Client: What surface of the target does the binder cover?

Consultant: The target is a Methanobrevibacter 3'-5' exonuclease, possibly just one domain. The binder, a 79-residue minibinder, lays two helices across a patch of loops and short helical stretches that mixes acidic, basic and nonpolar side chains. All structures and outcomes here are computed predictions, not measurements.

Client: The target sequence is: MKIIFFDTETTGLNPATCQIIELAMITVVDGEIVGDYDKFIRTNEKLPQKITQITGITDEMLDERGISEEKIAEDLKNRLTPGTLMVAHNCQFDLSFVYYLLRRHYPDEADEIVMNLDWLDTLTVVKDRMEYPHRLNNAVEHYELEKVNFHRAIDDTRALYEVYKKLKYDPLYSPDEIDLYINLFGYNPKYPISGIRLRPKITYKPQRFHNFPDKNKRLSFEYILPNQK

The starting binder is: SEELEEELEEIEKRLEKMVEQIVNLLRQLREVREKIKKAGGEDREDLEERLEELLERLRELAERYRAEYYRYRQVVLRM

Structure prediction before any mutation:
């Protein structure tokens, strides 16, 4: 089984109008890491200052180290083979950006490429198993994994892979139980893929913590807001 | 086409019912796991057998969900 763990940094939250500026992927085949990928993506527009503040990515970095979006699309087309399991934290966000990127460069193939993938959203699993907050770094802390300073998207992707292994082999659960969540899309109030029919019009509401907003806690806004990487 | 739209809606209705069944099984699994933490002796063994039965039912339901999801996918690709 081929699994790709992936993460994106973007110019904003709307996949139809914003762009990926960093793409990271870790490919696992039959339980073994077979490669990693981390590329900056050149843009024609100046990055908003707040994006640089959030991501640490500057226009200079994109100009010097970025590759063309066309090359990124080619790399994705070659790697996103039928039956690949795509894993991300808040997967609908990252995959929607990947879809629109593919649609810009391969408009006749993008739907088929994405529709032949399987999806696993680790956020949905975490919401069933952990108390709020449910960001990737909270799961890292929950499982007592090594915290590293995240300089690049590949660092988040490595953490995602370690969290996935902890979710799969958590002694409280059966190892095959995580497969239940394949194509079981969690709640995402912003920018759902459903408008382009890449998934059914259903939503799995995680059962442990679906009664949101709770009380008068300030953290409730962070749970609803789109920074769920 | 209108026929394909109707087919997608029927698949979505079946998927929604399966999600409700998945939710119910997950609740039962949680309840049994909580009881196992407190149980000993033969009561624990009975609960562990119940847990395995629930897990098998969940695996079967997950397979049916996946099959319907792939049917949805094939219908969309025909549009």
């Amino acid at each position: 089984m081929k699994i790709i763990f992936f993460d994106t940094e973007t110019t904003g939250l709307n996949p139809a109008t914003c762009q990926i500026i960093e793409l990271a992927m870790i490919t696992v085949v039959d339980g073994e890491i077979v490669g990693d990928y981390d590329k900056f993506i050149r843009t024609n527009e100046k990055l908003p200052q707040k994006i640089t503040q959030i991501t640490g990515i500057t226009d200079e970095m994109l100009d010097e180290r970025g590759i063309s979006e066309e090359k990124i699309a080619e790399d994705l087309k070659n790697r996103l083979t039928p039956g690949t399991l795509m894993v991300a934290h808040n997967c609908q966000f990252d995959l929607s950006f990947v879809y629109y990127l593919l649609r810009r460069h391969y408009p006749d193939e993008a739907d088929e490429i994405v529709m032949n993938l399987d999806w696993l959203d680790t956020l949905t699993v975490v919401k069933d198993r952990m108390e709020y907050p449910h960001r990737l770094n909270n799961a890292v802390e929950h499982y007592e994994l090594e915290k590293v300073n995240f300089h690049r998207a590949i660092d988040d992707t490595r953490a995602l892979y370690e969290v996935y292994k902890k979710l799969k082999y958590d002694p409280l659960y059966s190892p095959d139980e995580i497969d239940l969540y394949i194509n079981l899309f969690g709640y995402n109030p912003k920018y759902p893929i459903s408008g382009i029919r890449l998934r059914p019009k259903i939503t799995y509401k995680p059962q442990r913590f679906h009664n949101f907003p709770d009380k008068n806690k300030r953290l409730s806004f962070e749970y609803i807001l789109p920074n769920q990487k | 086409s209108e026929e394909l739209e109707e087919e997608l809606e029927e698949i979505e209705k079946r998927l929604e019912k399966m999600v409700e069944q998945i939710v119910n099984l997950l609740r039962q699994l949680r309840e049994v796991r909580e009881k196992i933490k407190k149980a000993g002796g033969e009561d624990r063994e009975d609960l562990e057998e119940r847990l395995e039965e629930l897990l098998e039912r969940l695996r079967e339901l997950a397979e049916r969900y996946r099959a319907e999801y792939y049917r949805y996918r094939q219908v969309v690709l025909r549009m």

Consultant: Residues I name above position 100 are the target's, and the rest are the binder's. Each variant is built on the best design so far, the incumbent, and compared with it.

Client: Good or bad for binding: L8Q, E12Y and R59N together?

Consultant: Bad, by prediction. In helix 1, Glu12 lies against Pro200 and hydrogen-bonds to the Lys201 backbone, whereas tyrosine meets Lys205 and Pro206 in a shifted pose. In helix 2, neutral Asn59 loses arginine's salt bridge to Asp176 and hydrogen bond to Ser174. Gln8 gives up only a faint contact. The lost polar bonds probably matter, but no mutation is isolated.

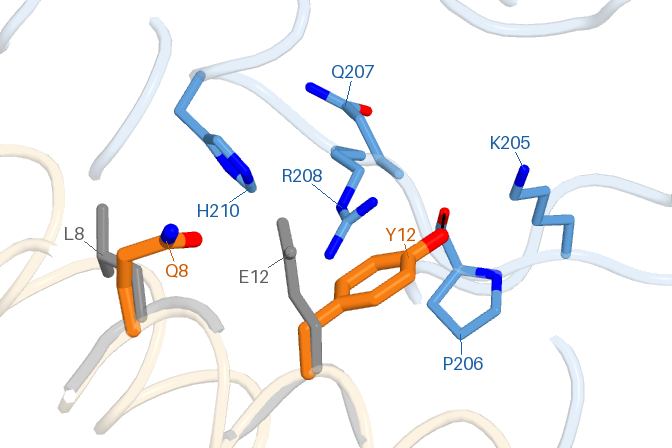
E12Y and L8Q near the target's Lys205 and Pro206, with the old binder laid onto the new pose, old side chains gray, new ones orange and target residues blue. The close-ups each come from a single predicted structure, whose polar contacts are dashed; the text goes by what most predictions agree on, which may be fewer bonds.

Client: Should V76A be considered a downgrade from the incumbent?

Consultant: No, it is a predicted upgrade and becomes the incumbent. Val76, late in helix 2, rests on Met115, which the smaller alanine only grazes, and Glu5 loses its salt bridge to Arg197. These contacts don't explain the gain, though alanine does generally suit helices better than valine.

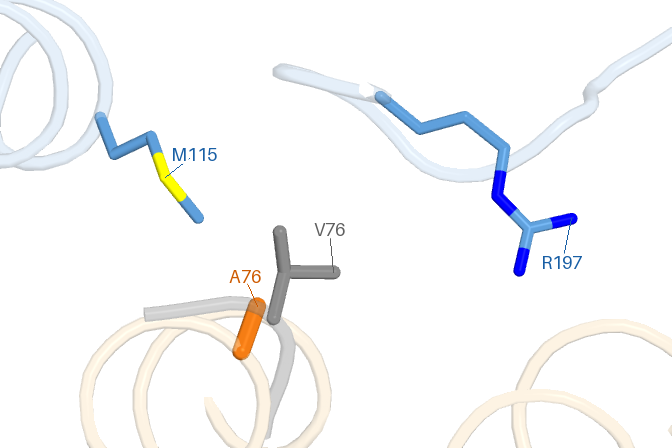
V76A beside the target's Met115 and Arg197.

Client: I need a binder at least as good as the incumbent. Does R30V clear that bar?

Consultant: No, it is expected to fall short. Arg30, in helix 1, hydrogen-bonds to Gln207 and leans on Phe209. Valine touches Phe209 and Phe212 but cannot make that bond, and the pose moves. Nonpolar contact seems a poor substitute for arginine's polar reach.

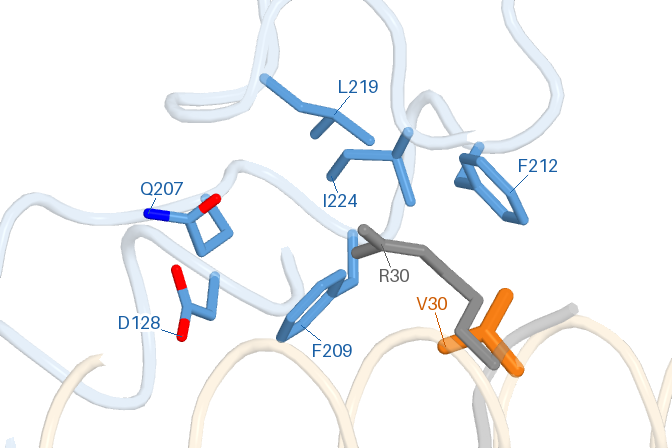
R30V with the target's Gln207, Phe209 and Phe212.

Client: Is the variant with E12Q, R59Q and Y69W stronger or weaker than the incumbent?

Consultant: Weaker, in the prediction. Gln12 preserves glutamate's contacts, and Trp69, in helix 2, adds Arg199 to tyrosine's partners, Asn183 and Pro200. Gln59, however, loses the Asp176 salt bridge, and the binder shifts. That missing charge is a plausible cause, though not tested alone.

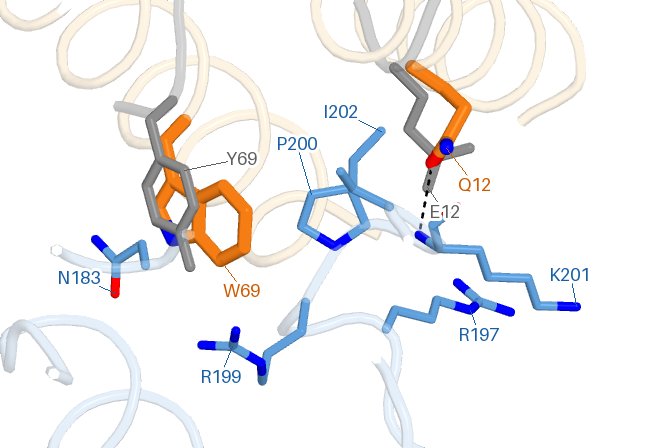
Y69W and E12Q near the target's Asn183, Arg199, Pro200 and Lys201.

Client: True or false: combining E16T, E20M and L77N would boost affinity.

Consultant: False; predicted affinity drops sharply. Leu77, near the end of helix 2, sits against Glu112 and Met115, while polar asparagine merely brushes Met115 and Asn116. Positions 16 and 20 make little or no contact either way, so I suspect the lost nonpolar packing.

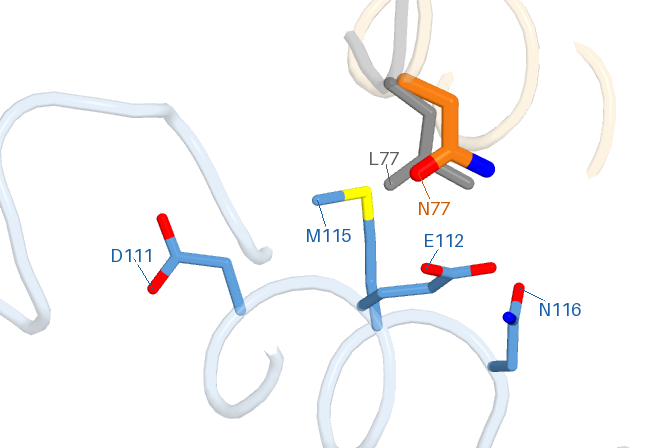
L77N near the target's Glu112, Met115 and Asn116.

Client: Are L26M, Y69R and L77W together good or bad for binding?

Consultant: Very bad, as modelled. Met26, in helix 1, adds Leu180 and Tyr181 to leucine's contact with Tyr204. But Arg69 trades ring packing against Asn183 and Pro200 for a salt bridge to Asp118, and bulky Trp77 loses Met115. The pose changes, and Tyr65 loses its hydrogen bond to the Asn183 backbone. The new contacts apparently cannot repay those losses.

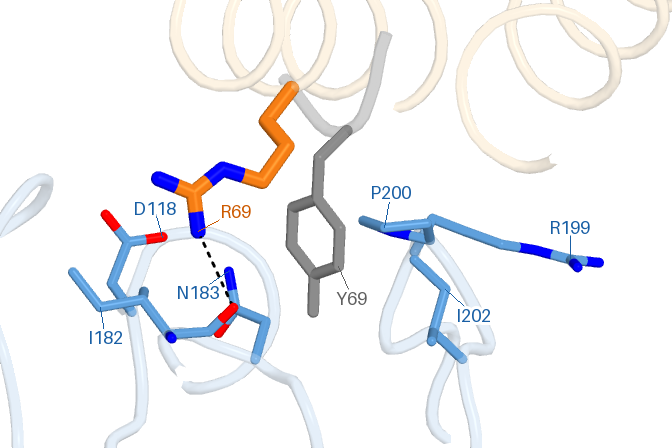
Y69R among the target's Asp118, Asn183 and Pro200.

Client: Would E34I be a downgrade?

Consultant: No, essentially a lateral move in predicted binding, so the incumbent stays. Neither glutamate nor isoleucine at this helix 1 position holds any steady contact with the target.

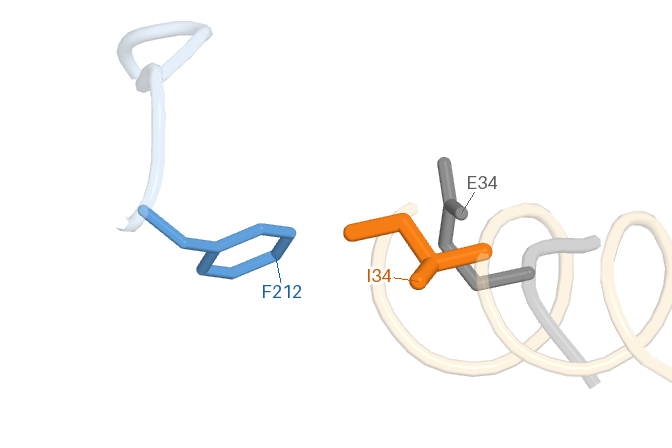
E34I with the target's Phe212.

Client: Does Y72W at least equal the incumbent?

Consultant: Yes, it is predicted to match it, without replacing it. Tyr72, in helix 2, covers Arg199 and Pro200, and the larger ring extends to Arg197 and Leu198. The pose adjusts and Val19 loses Leu184, which may offset the added coverage.

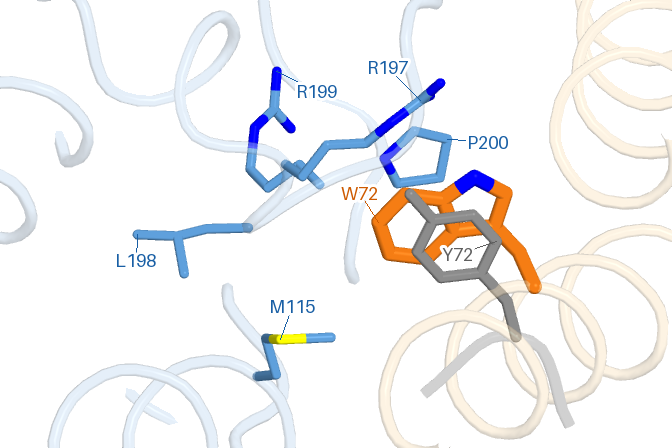
Y72W along the target's Arg197, Leu198, Arg199 and Pro200.

Client: Do R30L, R33Y and R73S together make a stronger binder or a weaker one?

Consultant: A far weaker one, by prediction. The variant has no reliable placement, so I can describe only what is removed. Arg30 bonds to Gln207. Arg33, also in helix 1, pairs with Glu177 and bonds to the Leu172 backbone. Arg73, in helix 2, pairs with Asp118 and bonds to the Met115 and Leu117 backbones. Losing all these arginines probably unmoors both helices.

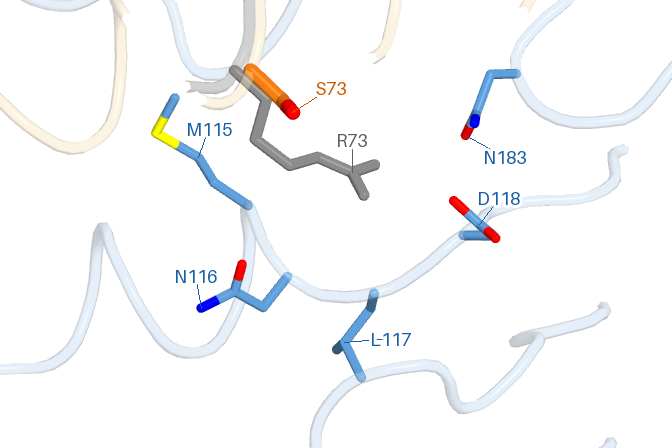
R73S, with the variant laid onto the earlier design's pose, near the target's Met115, Leu117 and Asp118.

Client: True or false: R73Q alone would raise affinity.

Consultant: False; computed affinity goes down. Glutamine still touches Met115, but the Asp118 salt bridge and both backbone hydrogen bonds vanish, and the pose shifts. This site appears to need arginine's charge and multiple hydrogen-bond donors.

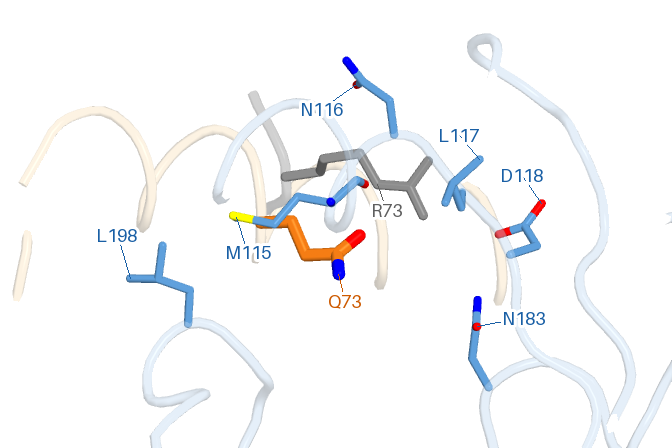
R73Q beside the target's Met115, Leu117 and Asp118.

Client: Good or bad: L55V, A62F and L77G, all in helix 2?

Consultant: Bad for predicted binding. Phe62 adds Asp179 to alanine's contact with Leu180, but shorter Val55 scarcely reaches leucine's partner Glu177, and Gly77 gives up most of the packing against Glu112 and Met115. The binder repositions. Trimming both leucines may outweigh the added ring.

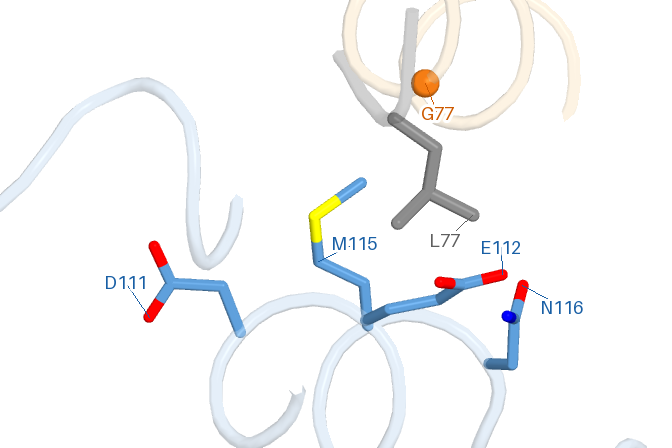
L77G near the target's Glu112 and Met115.

Client: Is the variant with N24D, Y65H and R66L a downgrade?

Consultant: Yes, a large predicted downgrade. Tyr65, midway along helix 2, hydrogen-bonds to the Asn183 backbone and nestles against Leu184 and Ile202. Smaller histidine only skims that site, and the pose moves. Position 66 makes faint contacts either way and position 24 no steady ones, leaving the lost tyrosine as the likeliest cause.

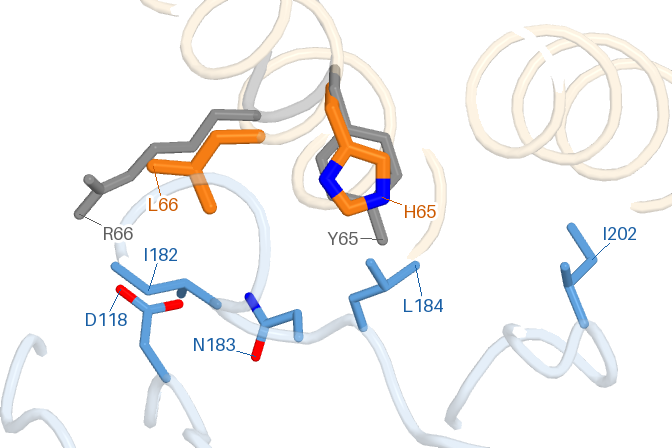
Y65H and R66L by the target's Ile182, Asn183 and Leu184.

Client: Does the variant with V23G, L26F and R66Q meet the incumbent's bar?

Consultant: Yes, it is predicted to surpass it, and becomes the incumbent. Phe26 touches Tyr181 as well as leucine's partner Tyr204, placing a ring among rings. Gly23, a helical turn away, relinquishes most of valine's contact with Tyr204, perhaps making room. Where Arg66 only grazes Ile182, glutamine's amide hydrogen-bonds to that backbone and to Asn183. The credit belongs to the set.

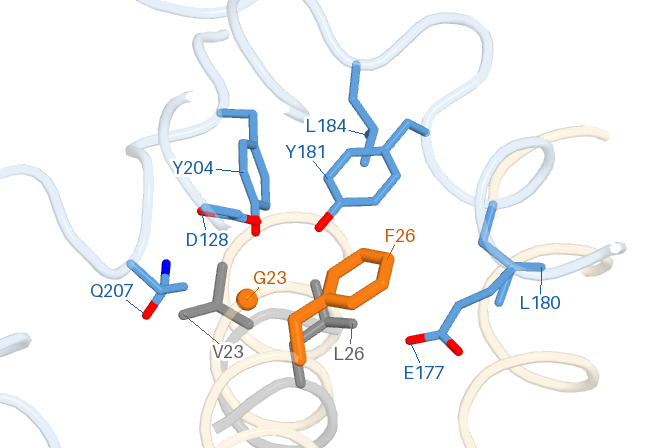
L26F and V23G near the target's Tyr181, Tyr204 and Gln207.

Client: On this incumbent, is Y72W stronger or weaker?

Consultant: Neither; it is modelled as binding equivalently and is not kept. Tryptophan retains Arg199 and Pro200 and adds Met115, Arg197 and Leu198, while Glu16 loses Ile202. Tyrosine seems to supply enough ring already.

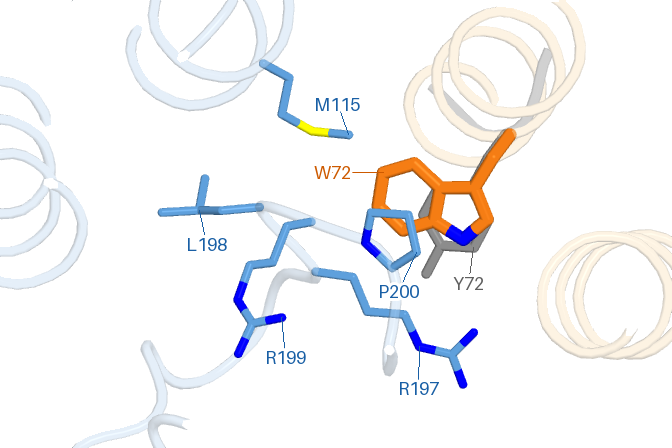
Y72W with the target's Met115 and Arg197 through Pro200.

Client: True or false: M18Y, L29M and Y72W together would boost affinity.

Consultant: False; expected affinity stays level, and the incumbent remains. Trp72 spreads as before. In helix 1, position 18 stays clear of the target, and Met29, like leucine, just brushes Glu177. Arg27 exchanges its Gln207 hydrogen bond for contact with Phe212.

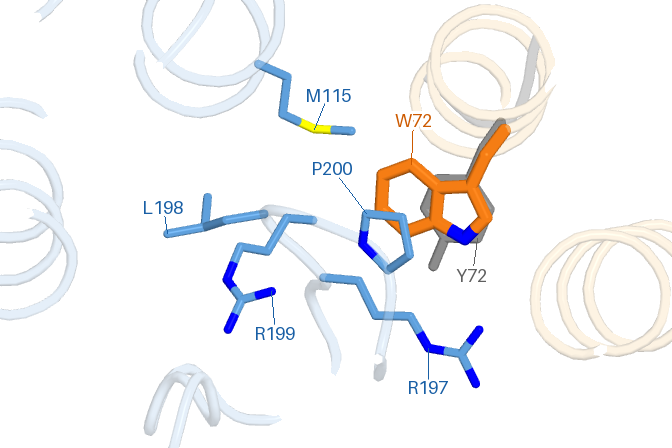
Y72W against the target's Met115, Arg197, Arg199 and Pro200.

Client: Is E34I good or bad on this incumbent?

Consultant: Neither, by prediction, so it is not adopted. Glutamate has no steady partner and isoleucine only grazes His210, probably too little contact to matter.

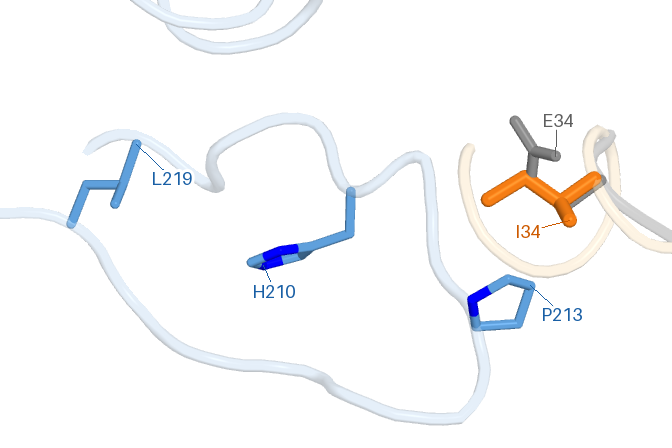
E34I near the target's His210.

Client: Should K37A count as a downgrade?

Consultant: No, it is a predicted lateral move, and the incumbent stands. Neither lysine nor alanine at this helix 1 position engages the target, and small contact changes elsewhere bring no net gain.

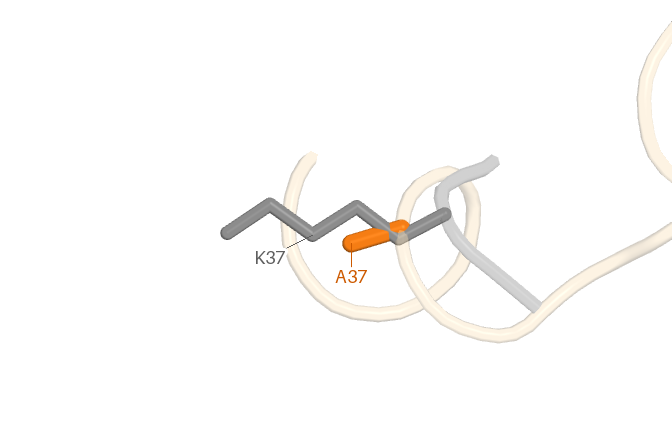
K37A, with no target residue close enough to be drawn.

Client: Which design comes out best overall?

Consultant: The one carrying V23G, L26F, R66Q and V76A, predicted with a confident interface and better binding than the start: SEELEEELEEIEKRLEKMVEQIGNLFRQLREVREKIKKAGGEDREDLEERLEELLERLRELAERYQAEYYRYRQVALRM

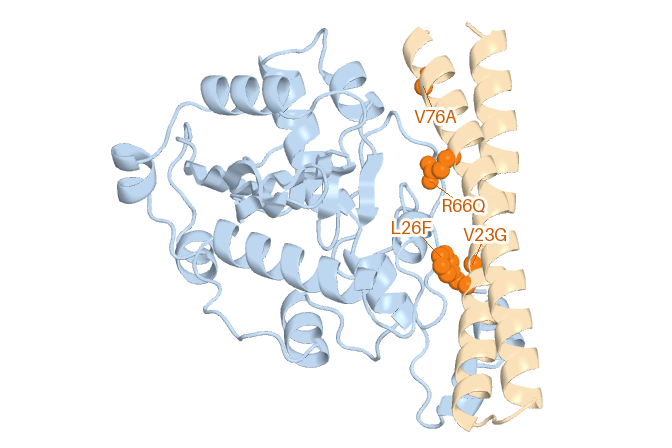
The final complex, target pale blue and binder pale orange, with V23G, L26F, R66Q and V76A as orange spheres.

Client: What does this target want from a binder?

Consultant: The predictions favor arginines facing its acidic residues and polar loops. Single mutations support Arg73, at Asp118, and Arg30, around Gln207 and Arg208. Grouped mutations suggest keeping Arg33 for Glu177 and Arg59 for Asp176.

Between those anchors they favor aromatic rings: Tyr65 at Asn183 and Leu184, Tyr69 and Tyr72 at Pro200, and Phe26 at Tyr181 and Tyr204, the last alongside Gly23 and a hydrogen-bonding Gln66. Near Met115, they prefer small Ala76 and, less certainly, nonpolar Leu77.

Enlarging Tyr72 or altering peripheral positions 34 and 37 brings no predicted gain. The changes to avoid are neutralizing the anchoring arginines and, judging from grouped mutations, shrinking Tyr65 or swapping Leu77 for something polar, tiny or bulky.